# Mutating an antibody Fv against a TNase-like domain

The binder covered a patch of helices and adjoining loops on a TNase-like domain-containing protein from Alphaproteobacteria. This surface mixed a pair of arginines with acidic and aliphatic side chains.

Target sequence: MGRGTCVIDGDTIIVEREHIRIANIDAPEIGHPKCDAERRLGLVAKRRLAALMASGEIEISRGDPVNGRKKDRYGRTLATIYVDGIDVGETLVGEELARPWRGRREPWCN

Starting Fv: VH: QVQLVQSGAEVKKPGASVKVSCKAFGYTFTKQAMHWVRQAPGQGLEWVGWINPKSGKTNYAQKFQGRVTMTRDTSISTAYMELSRLRSDDTAVYYCARLGKTNWAFGIWGQGTMVTVSS VL: DIQMTQSPSSVSASVGDRVTIACRASESIYNLLNWYQQRPGKAPQLLIYAARRLESGVPSRFSGSGSGTDFTLTINSLQPEDFATYYCQQYLDYSLTFGGGTKLEIK

Predicted starting complex, target first:
């Protein structure tokens, strides 16, 4: 874990009281999952993101890289997160713990 | 090409300290965490911890808390691991290792440093 | 800590054989598992990451499979240079752990 950093789920973190939504991905839900499999995978994704955030130097590139938007409809900061120059969102997608964000949530359940 | 070169073998008595160095070549030293892994003779691999070379922040495996100190000198691209209050069961080869550029696996390893702790 | 158990602890095999090595995690690590090869007197070398992805330069006779808690490394058509010790390693957490190793010996 980085200083002042808390991982909420696989695509949401808090850094020094700033709520950040990782803009380029969609992770399985933990709080309101549609099935047990989604919740379980979401817990893995959360745990993995925490490990990534703790493993090196964090860089936050604020703004949605596609459209430049600064915040989502819930007031969370949209950002891309890097650790040691590696995009953690792309890491989670490559590990099948998240999917690329395509403008809407896609199902994690059958 | 990327390479990690470690200091030479050490022989120590119980209660002493040892400091192993790991010099990095072929990449920007401050951009990648440096990990340390040890291997006792005839045994498996054991993660010791990592250091962020840019910030100097460290994270140690619980069993080494209080006995290990990881440092670095960015001017010579060198990481250090110091283990204090040595015991005979600290006898091992100590490796530095770095994550690969596109994966979260140890793709680059130093050659290892044998540390022998004996009376 | 996530415990990693490898089996068997050693295997005797001949050149040309097919060998499988097992690794079990004490809890689900999804696909977050690496495999390393270590030749005597040498540092470990990465073979496979993310359970089944081959590292660049690793021969295609190596393959990995599994997810969750049960993983295997397979070597098809064993070569003389493959006689080494093989380790699995989980990377779900920042408290990394390795399996105990499987020594592959020439018969």
């Amino acid at each position: 874990m980085g200083r002042g950093t808390c991982v909420i789920d696989g695509d949401t973190i808090i850094v020094e009281r700033e709520h950040i939504r990782i803009a380029n991905i969609d992770a399985p839900e933990i709080g309101h999952p549609k099935c047990d499999a989604e919740r379980r995978l979401g817990l893995v994704a959360k745990r993995r993101l925490a490990a990534l955030m703790a493993s090196g130097e964090i860089e936050i590139s604020r703004g949605d890289p596609v459209n430049g938007r600064k915040k989502d409809r819930y007031g969370r900061t949209l950002a891309t997160i890097y650790v040691d120059g590696i995009d953690v969102g792309e890491t989670l997608v490559g590990e099948e713990l998240a999917r690329p964000w395509r403008g809407r949530r896609e199902p994690w359940c059958n | 090409q990327v390479q990690l070169v470690q200091s030479g073998a050490e022989v120590k008595k119980p209660g002493a300290s040892v400091k192993v160095s790991c010099k990095a070549f072929g990449y920007t030293f401050t951009k990648q965490a440096m990990h340390w892994v040890r291997q006792a003779p005839g045994q498996g691999l054991e993660w010791v911890g990592w250091i962020n070379p840019k910030s100097g922040k460290t994270n140690y495996a619980q069993k080494f808390q209080g006995r290990v100190t990881m440092t670095r000198d960015t001017s010579i691209s060198t990481a250090y691991m110091e283990l204090s209050r040595l015991r005979s069961d600290d006898t091992a080869v100590y490796y530095c290792a770095r994550l690969g550029k596109t994966n979260w696996a140890f793709g680059i390893w130093g050659q290892g440093t044998m540390v022998t702790v004996s009376s | 800590d996530i415990q990693m158990t490898q089996s068997p602890s050693s295997v005797s095999a001949s050149v040309g054989d097919r060998v499988t090595i097992a690794c079990r995690a004490s809890e689900s690590i999804y696909n977050l598992l690496n495999w390393y090869q270590q030749r005597p007197g040498k540092a470990p070398q990465l073979l496979i990451y993310a359970a089944r992805r081959l590292e660049s330069g690793v021969p295609s006779r190596f393959s990995g499979s599994g997810s969750g808690t049960d993983f295997t490394l397979t070597i098809n058509s064993l070569q003389p240079e493959d006689f080494a010790t093989y380790y699995c390693q989980q990377y779900l957490d920042y408290s990394l752990t390795f399996g105990g190793g499987t020594k592959l010996e020439i018969k």

All structures here were computed, and each change in binding reflects how a prediction model rated the interface rather than a measurement. Binder residues are marked heavy or light, and numbering is sequential along each chain. The parent means the best design at the time.

## Heavy A33S and W104S

Heavy A33S with W104S was predicted to be a far better binder and became the parent. Heavy W104 had lain against target R48, L52, S55, I86 and T91, whereas the serine hydrogen-bonded to target E95. Heavy N103 gained a backbone bond to target R48, perhaps because the slimmer loop could settle closer. Heavy S33 kept its backbone bond to target D84 and added a bond to the backbone of target S55.

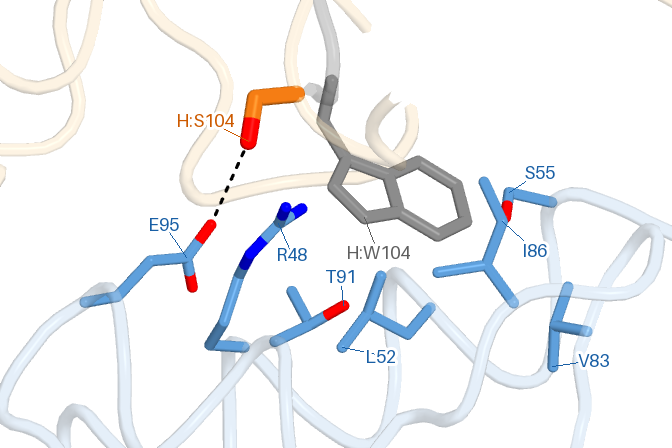
Heavy W104S, with the old side chain gray, the new one orange and target residues, including R48, T91 and E95, blue. Here and below, any dashes link polar atoms that lie close in one sampled model; the text goes by what most predictions agree on, which may be fewer bonds.

## Heavy T102G, light N31K and R53K

The modelled interface after heavy T102G with light N31K and R53K was about as stable as before, so the parent stayed. Light K31 gained a salt bridge to target E96 while light position 53 lost one, possibly an even trade. Heavy T102 had only grazed target I86.

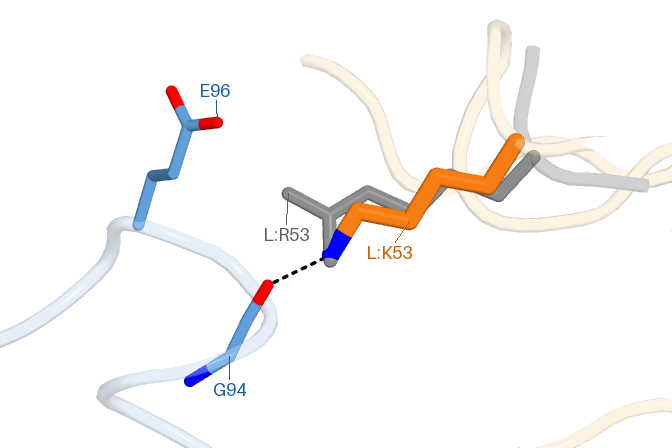
Light R53K beside target G94 and E96.

## Heavy K101R and T102V, light L92D

Heavy K101R and T102V were tried with light L92D; binding dropped sharply, per the model. No reliable pose emerged. Light L92 had rested on target R47 and R48, and aspartate, despite its complementary charge, may have suited their hydrocarbon stems poorly. Both heavy residues had merely brushed target I86.

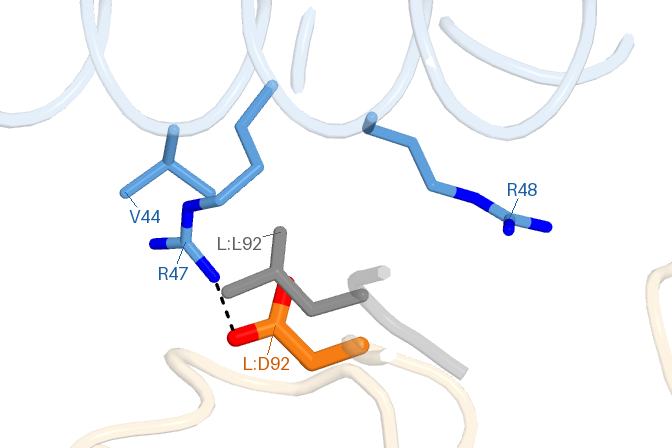
Light L92D with target V44, R47 and R48.

## Heavy K31H, S33W and N103Q

With heavy K31H, S33W and N103Q made, binding was expected to be far poorer. The model could not place this mutant with confidence. Heavy K31 had been peripheral, but heavy S33 had bonded to target S55 and D84, and heavy N103 to target R48, V83 and T91. Larger side chains may have crowded these sites.

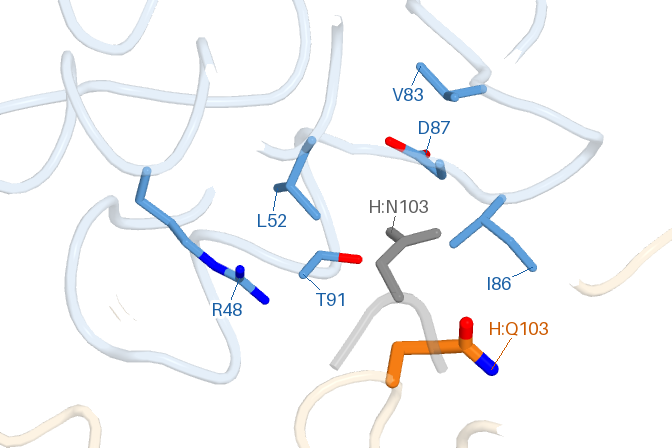
Heavy N103Q among target R48, V83, I86 and T91.

## Light R53H, D93W and Y94N

Light R53H, D93W and Y94N, compared with the parent, produced looser predicted binding. The salt bridge to target E96 became a hydrogen bond from light H53, and that to target R47 became packing by light W93. Light N94 scarcely reached target A54, where tyrosine had packed. Losing both charge pairs plausibly contributed.

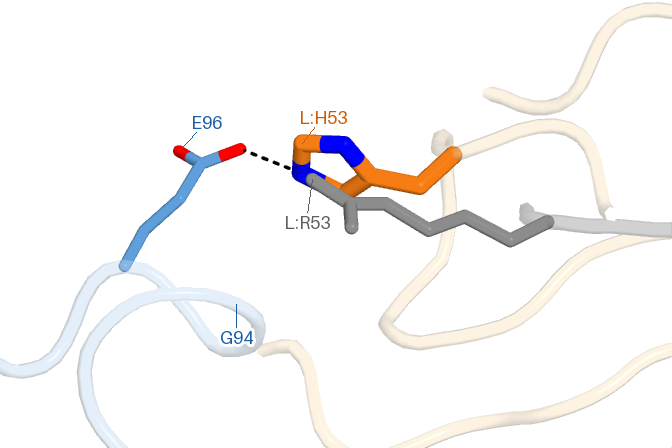
Light R53H near target G94 and E96.

## Heavy T30R and W50G

Heavy T30R with W50G was probably a neutral change, by prediction. Neither new residue held a lasting contact. Heavy T30 had only skimmed target E57, but heavy W50 had covered target A54, S55 and G56, and the contacts did not explain why its loss was tolerated.

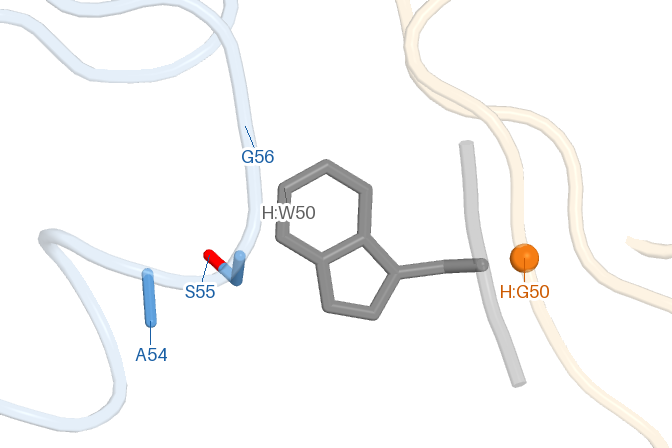
Heavy W50G with target A54, S55 and G56.

## Light R53A, Y91L and L92A

The computed interface after light R53A, Y91L and L92A was far less stable. Light A53 lost hold of target G94 and E96. Light L91 kept the backbone bond to target R48 without the ring's packing, and light A92 hardly reached target R47 or R48. Uncovering those arginines may have been costly, though heavy N103 also lost contacts.

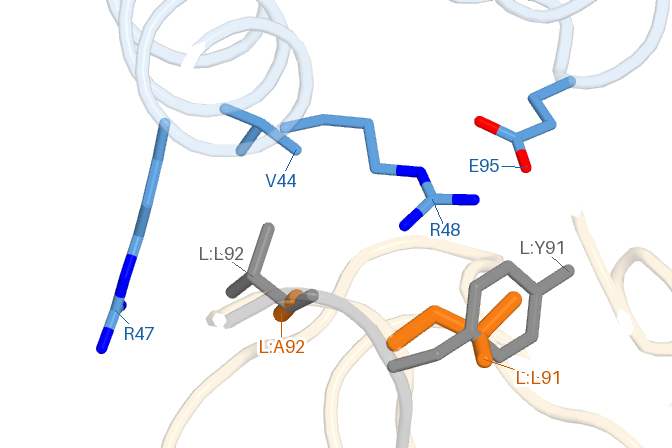
Light L92A and Y91L around target R47, R48 and E95.

## Heavy S33G, light L92A

Heavy S33G was tried with light L92A; modelled binding fell steeply. The mutant had no dependable pose. Glycine removed the hydroxyl that had bonded to the backbone of target S55, and alanine cut back the side chain lying on target R47 and R48. Either loss could have mattered.

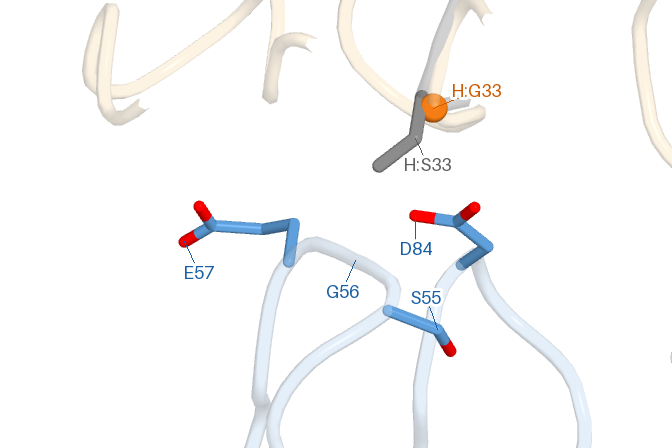
Heavy S33G, laid onto the parent's pose, near target S55 and D84.

## Light L92V and Y94I

With light L92V and Y94I made, predicted binding was comparable to the parent's. Light V92 still leaned on target R47, though no longer on R48, and light I94 replaced tyrosine against target A54. Branched aliphatic side chains apparently preserved enough packing.

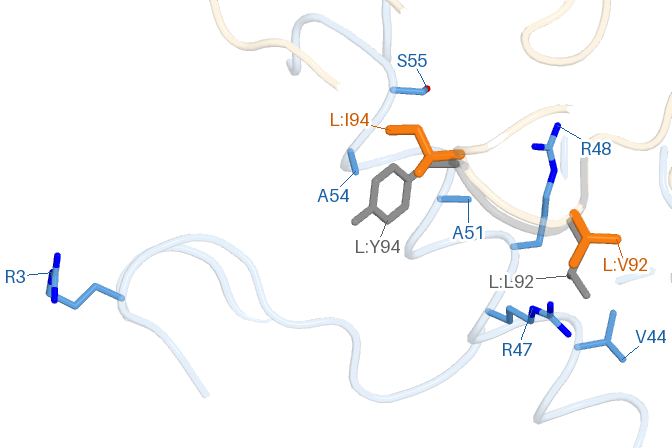
Light L92V and Y94I with target R47, R48 and A54.

## Heavy N52R and N103P

Heavy N52R and N103P, set against the parent, produced equivalent computed binding. Heavy position 52 traded a bond to target E57 for contact with target G56. Heavy P103 still packed against target T91 but lost all the asparagine's hydrogen bonds. The contacts left the even result unexplained.

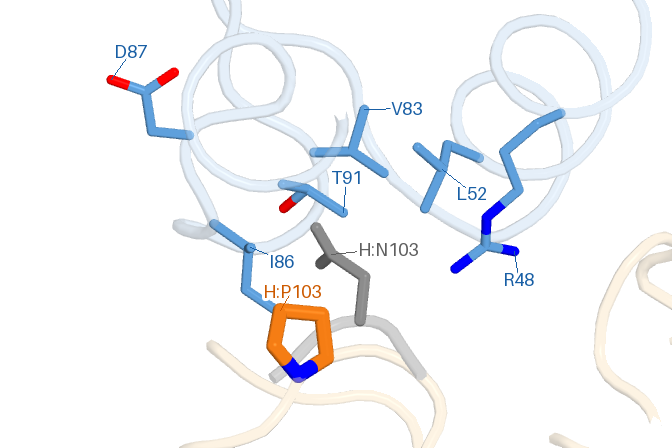
Heavy N103P among target R48, V83, I86 and T91.

## Heavy Q32R, light N31K and Y91F

Heavy Q32R with light N31K and Y91F was predicted to be a better binder and became the parent. Light F91 kept its hold on target R48 and, lacking the hydroxyl, also packed against target E95. Light K31 formed a salt bridge to target E96, this time with light R53 retained, which may have suited that acidic patch. Heavy R32 gave up a bond to the backbone of target D84.

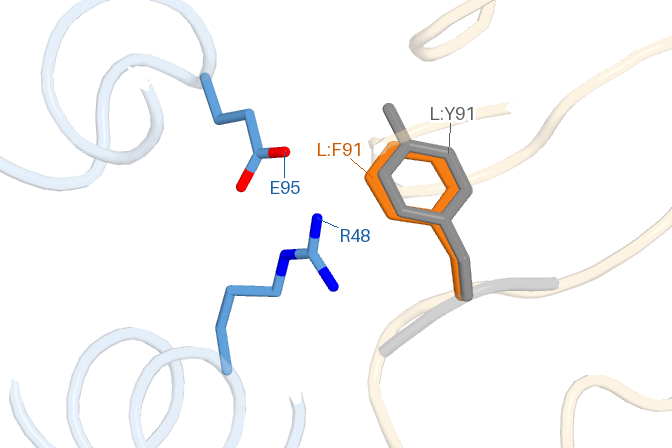
Light Y91F beside target R48 and E95.

## Heavy K31A and S104L, light D93R

The interface after heavy K31A and S104L with light D93R was modelled as far less stable. No trustworthy pose was found. Heavy L104 could not supply the serine's bond to target E95, and light R93 put a positive charge where aspartate had paired with target R47, suggesting repulsion. Heavy K31 had made only glancing contact.

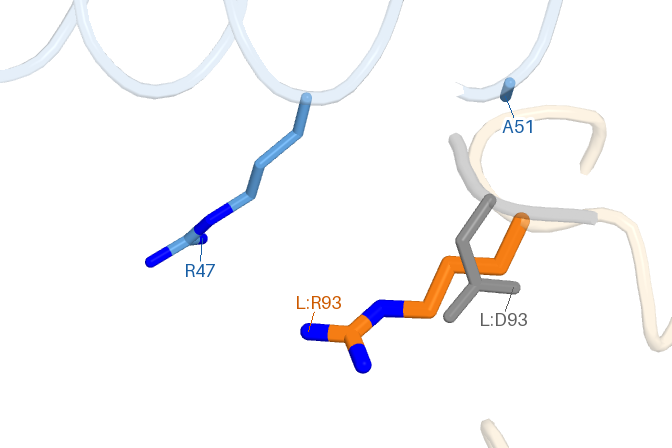
Light D93R with target R47 and A51.

## Light D93S and Y94S

Light D93S and Y94S were tried; binding held steady, per the model. Light S93 lost the salt bridge to target R47, while light S94 packed against target A51 instead of A54 and S55. Either the bridge was dispensable or the smaller neighbour compensated.

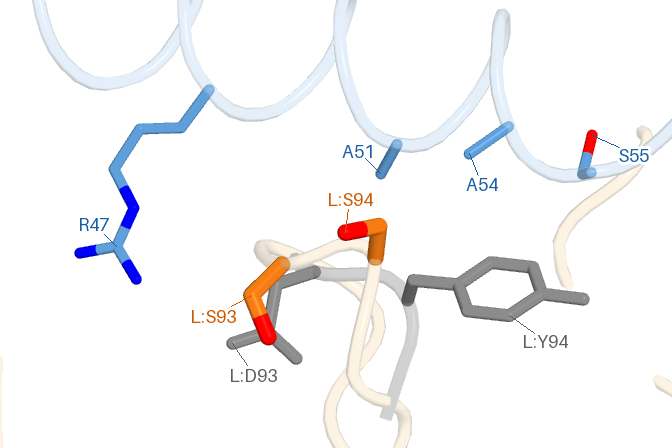
Light Y94S and D93S near target R47, A51 and A54.

## Heavy S55D, light D93Q

With heavy S55D and light D93Q made, binding was expected to be poorer. Heavy D55 lost the serine's bond to target E57, plausibly through repulsion between the acids. Light Q93 reduced the salt bridge with target R47 to a hydrogen bond, and light F91 and L92 lost contacts with target R48.

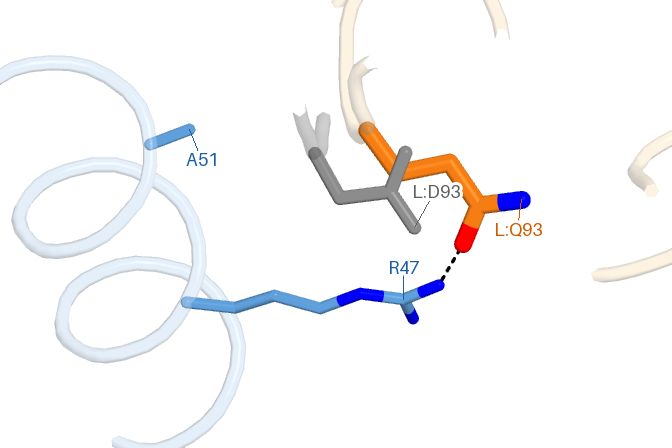
Light D93Q beside target R47 and A51.

## Heavy T102G, light Y30N

Heavy T102G and light Y30N, compared with the parent, produced far looser predicted binding. Light Y30 had covered target L41, V44 and L97 and bonded to the backbone of target E96; asparagine reached only target L97. Heavy T102 had made only faint contacts, and its glycine had appeared in a neutral mutant, so the missing ring was the likelier cause.

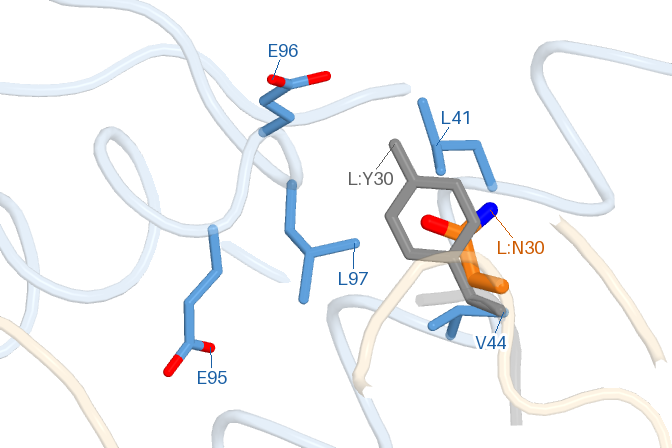
Light Y30N with target L41, V44, E96 and L97.

## Light E27W and F91Y

Light E27W with F91Y was probably a worse binder, by prediction. Tryptophan forfeited the salt bridge from light E27 to target R47, and the restored tyrosine no longer packed against target E95. Their effects could not be separated.

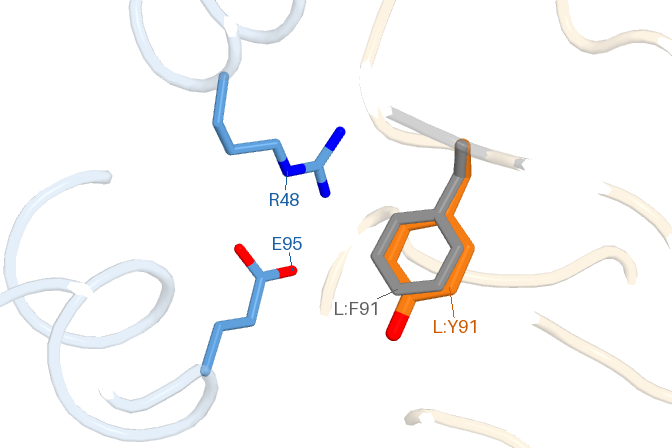
Light F91Y near target R48 and E95.

## Heavy N52S, light Y94A

The modelled interface after heavy N52S and light Y94A was more stable, and both mutations were kept. Heavy S52 bonded to and packed against target E57, whereas asparagine had bonded to target D84. Light A94 sat on target A51 rather than A54 and S55. Removing that ring may have made room for the new bond from heavy N59 to the backbone of target A54.

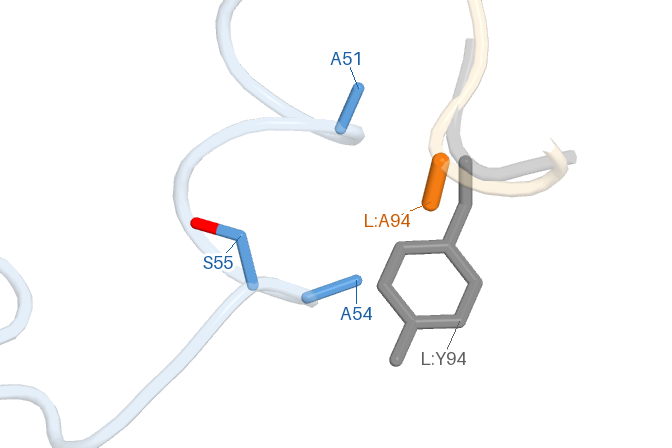
Light Y94A with target A51, A54 and S55.

## The resulting design

This last mutant was the best overall and was predicted to bind far better than the start, with a confidently modelled interface. It carried heavy Q32R, A33S, N52S and W104S, and light N31K, Y91F and Y94A.

Final Fv: VH: QVQLVQSGAEVKKPGASVKVSCKAFGYTFTKRSMHWVRQAPGQGLEWVGWISPKSGKTNYAQKFQGRVTMTRDTSISTAYMELSRLRSDDTAVYYCARLGKTNSAFGIWGQGTMVTVSS VL: DIQMTQSPSSVSASVGDRVTIACRASESIYKLLNWYQQRPGKAPQLLIYAARRLESGVPSRFSGSGSGTDFTLTINSLQPEDFATYYCQQFLDASLTFGGGTKLEIK

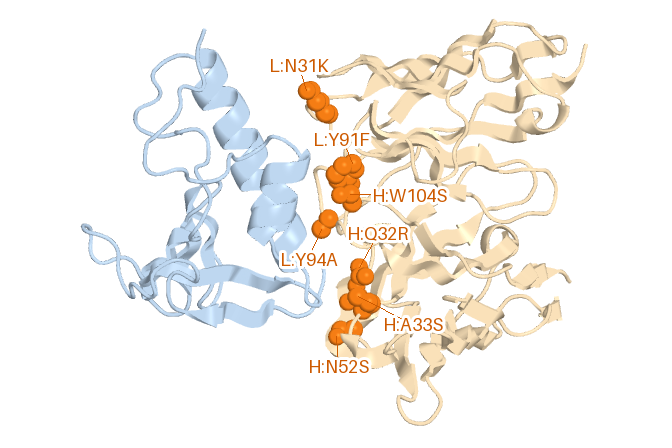
The final complex, with the target pale blue, the binder pale orange and side chains that differ from the start as orange spheres.

## What the target wanted

Mutations always came in groups, so preferences at single positions are inferences. On the light chain, the predictions favored tyrosine at 30 over target L41, V44 and L97, phenylalanine at 91 against target R48, and leucine or valine at 92 against target R47. They also favored complementary charge: light K31 and R53 toward target E96, and light E27 and D93 toward target R47, although serine at light 93 was tolerated beside serine at 94.

Elsewhere they favored small side chains, with serines at heavy 33 for target D84, heavy 52 and 55 for target E57, and heavy 104 for target E95, plus alanine at light 94. Heavy W50 and N103 made broad contact, yet each was replaced in a neutral mutant.

The predictions disfavored designs with tryptophan or glycine at heavy 33, bulky hydrophobic residues at heavy 104, alanine or aspartate at light 92, no ring at light 30 or 91, or a like charge facing target R47 or E57.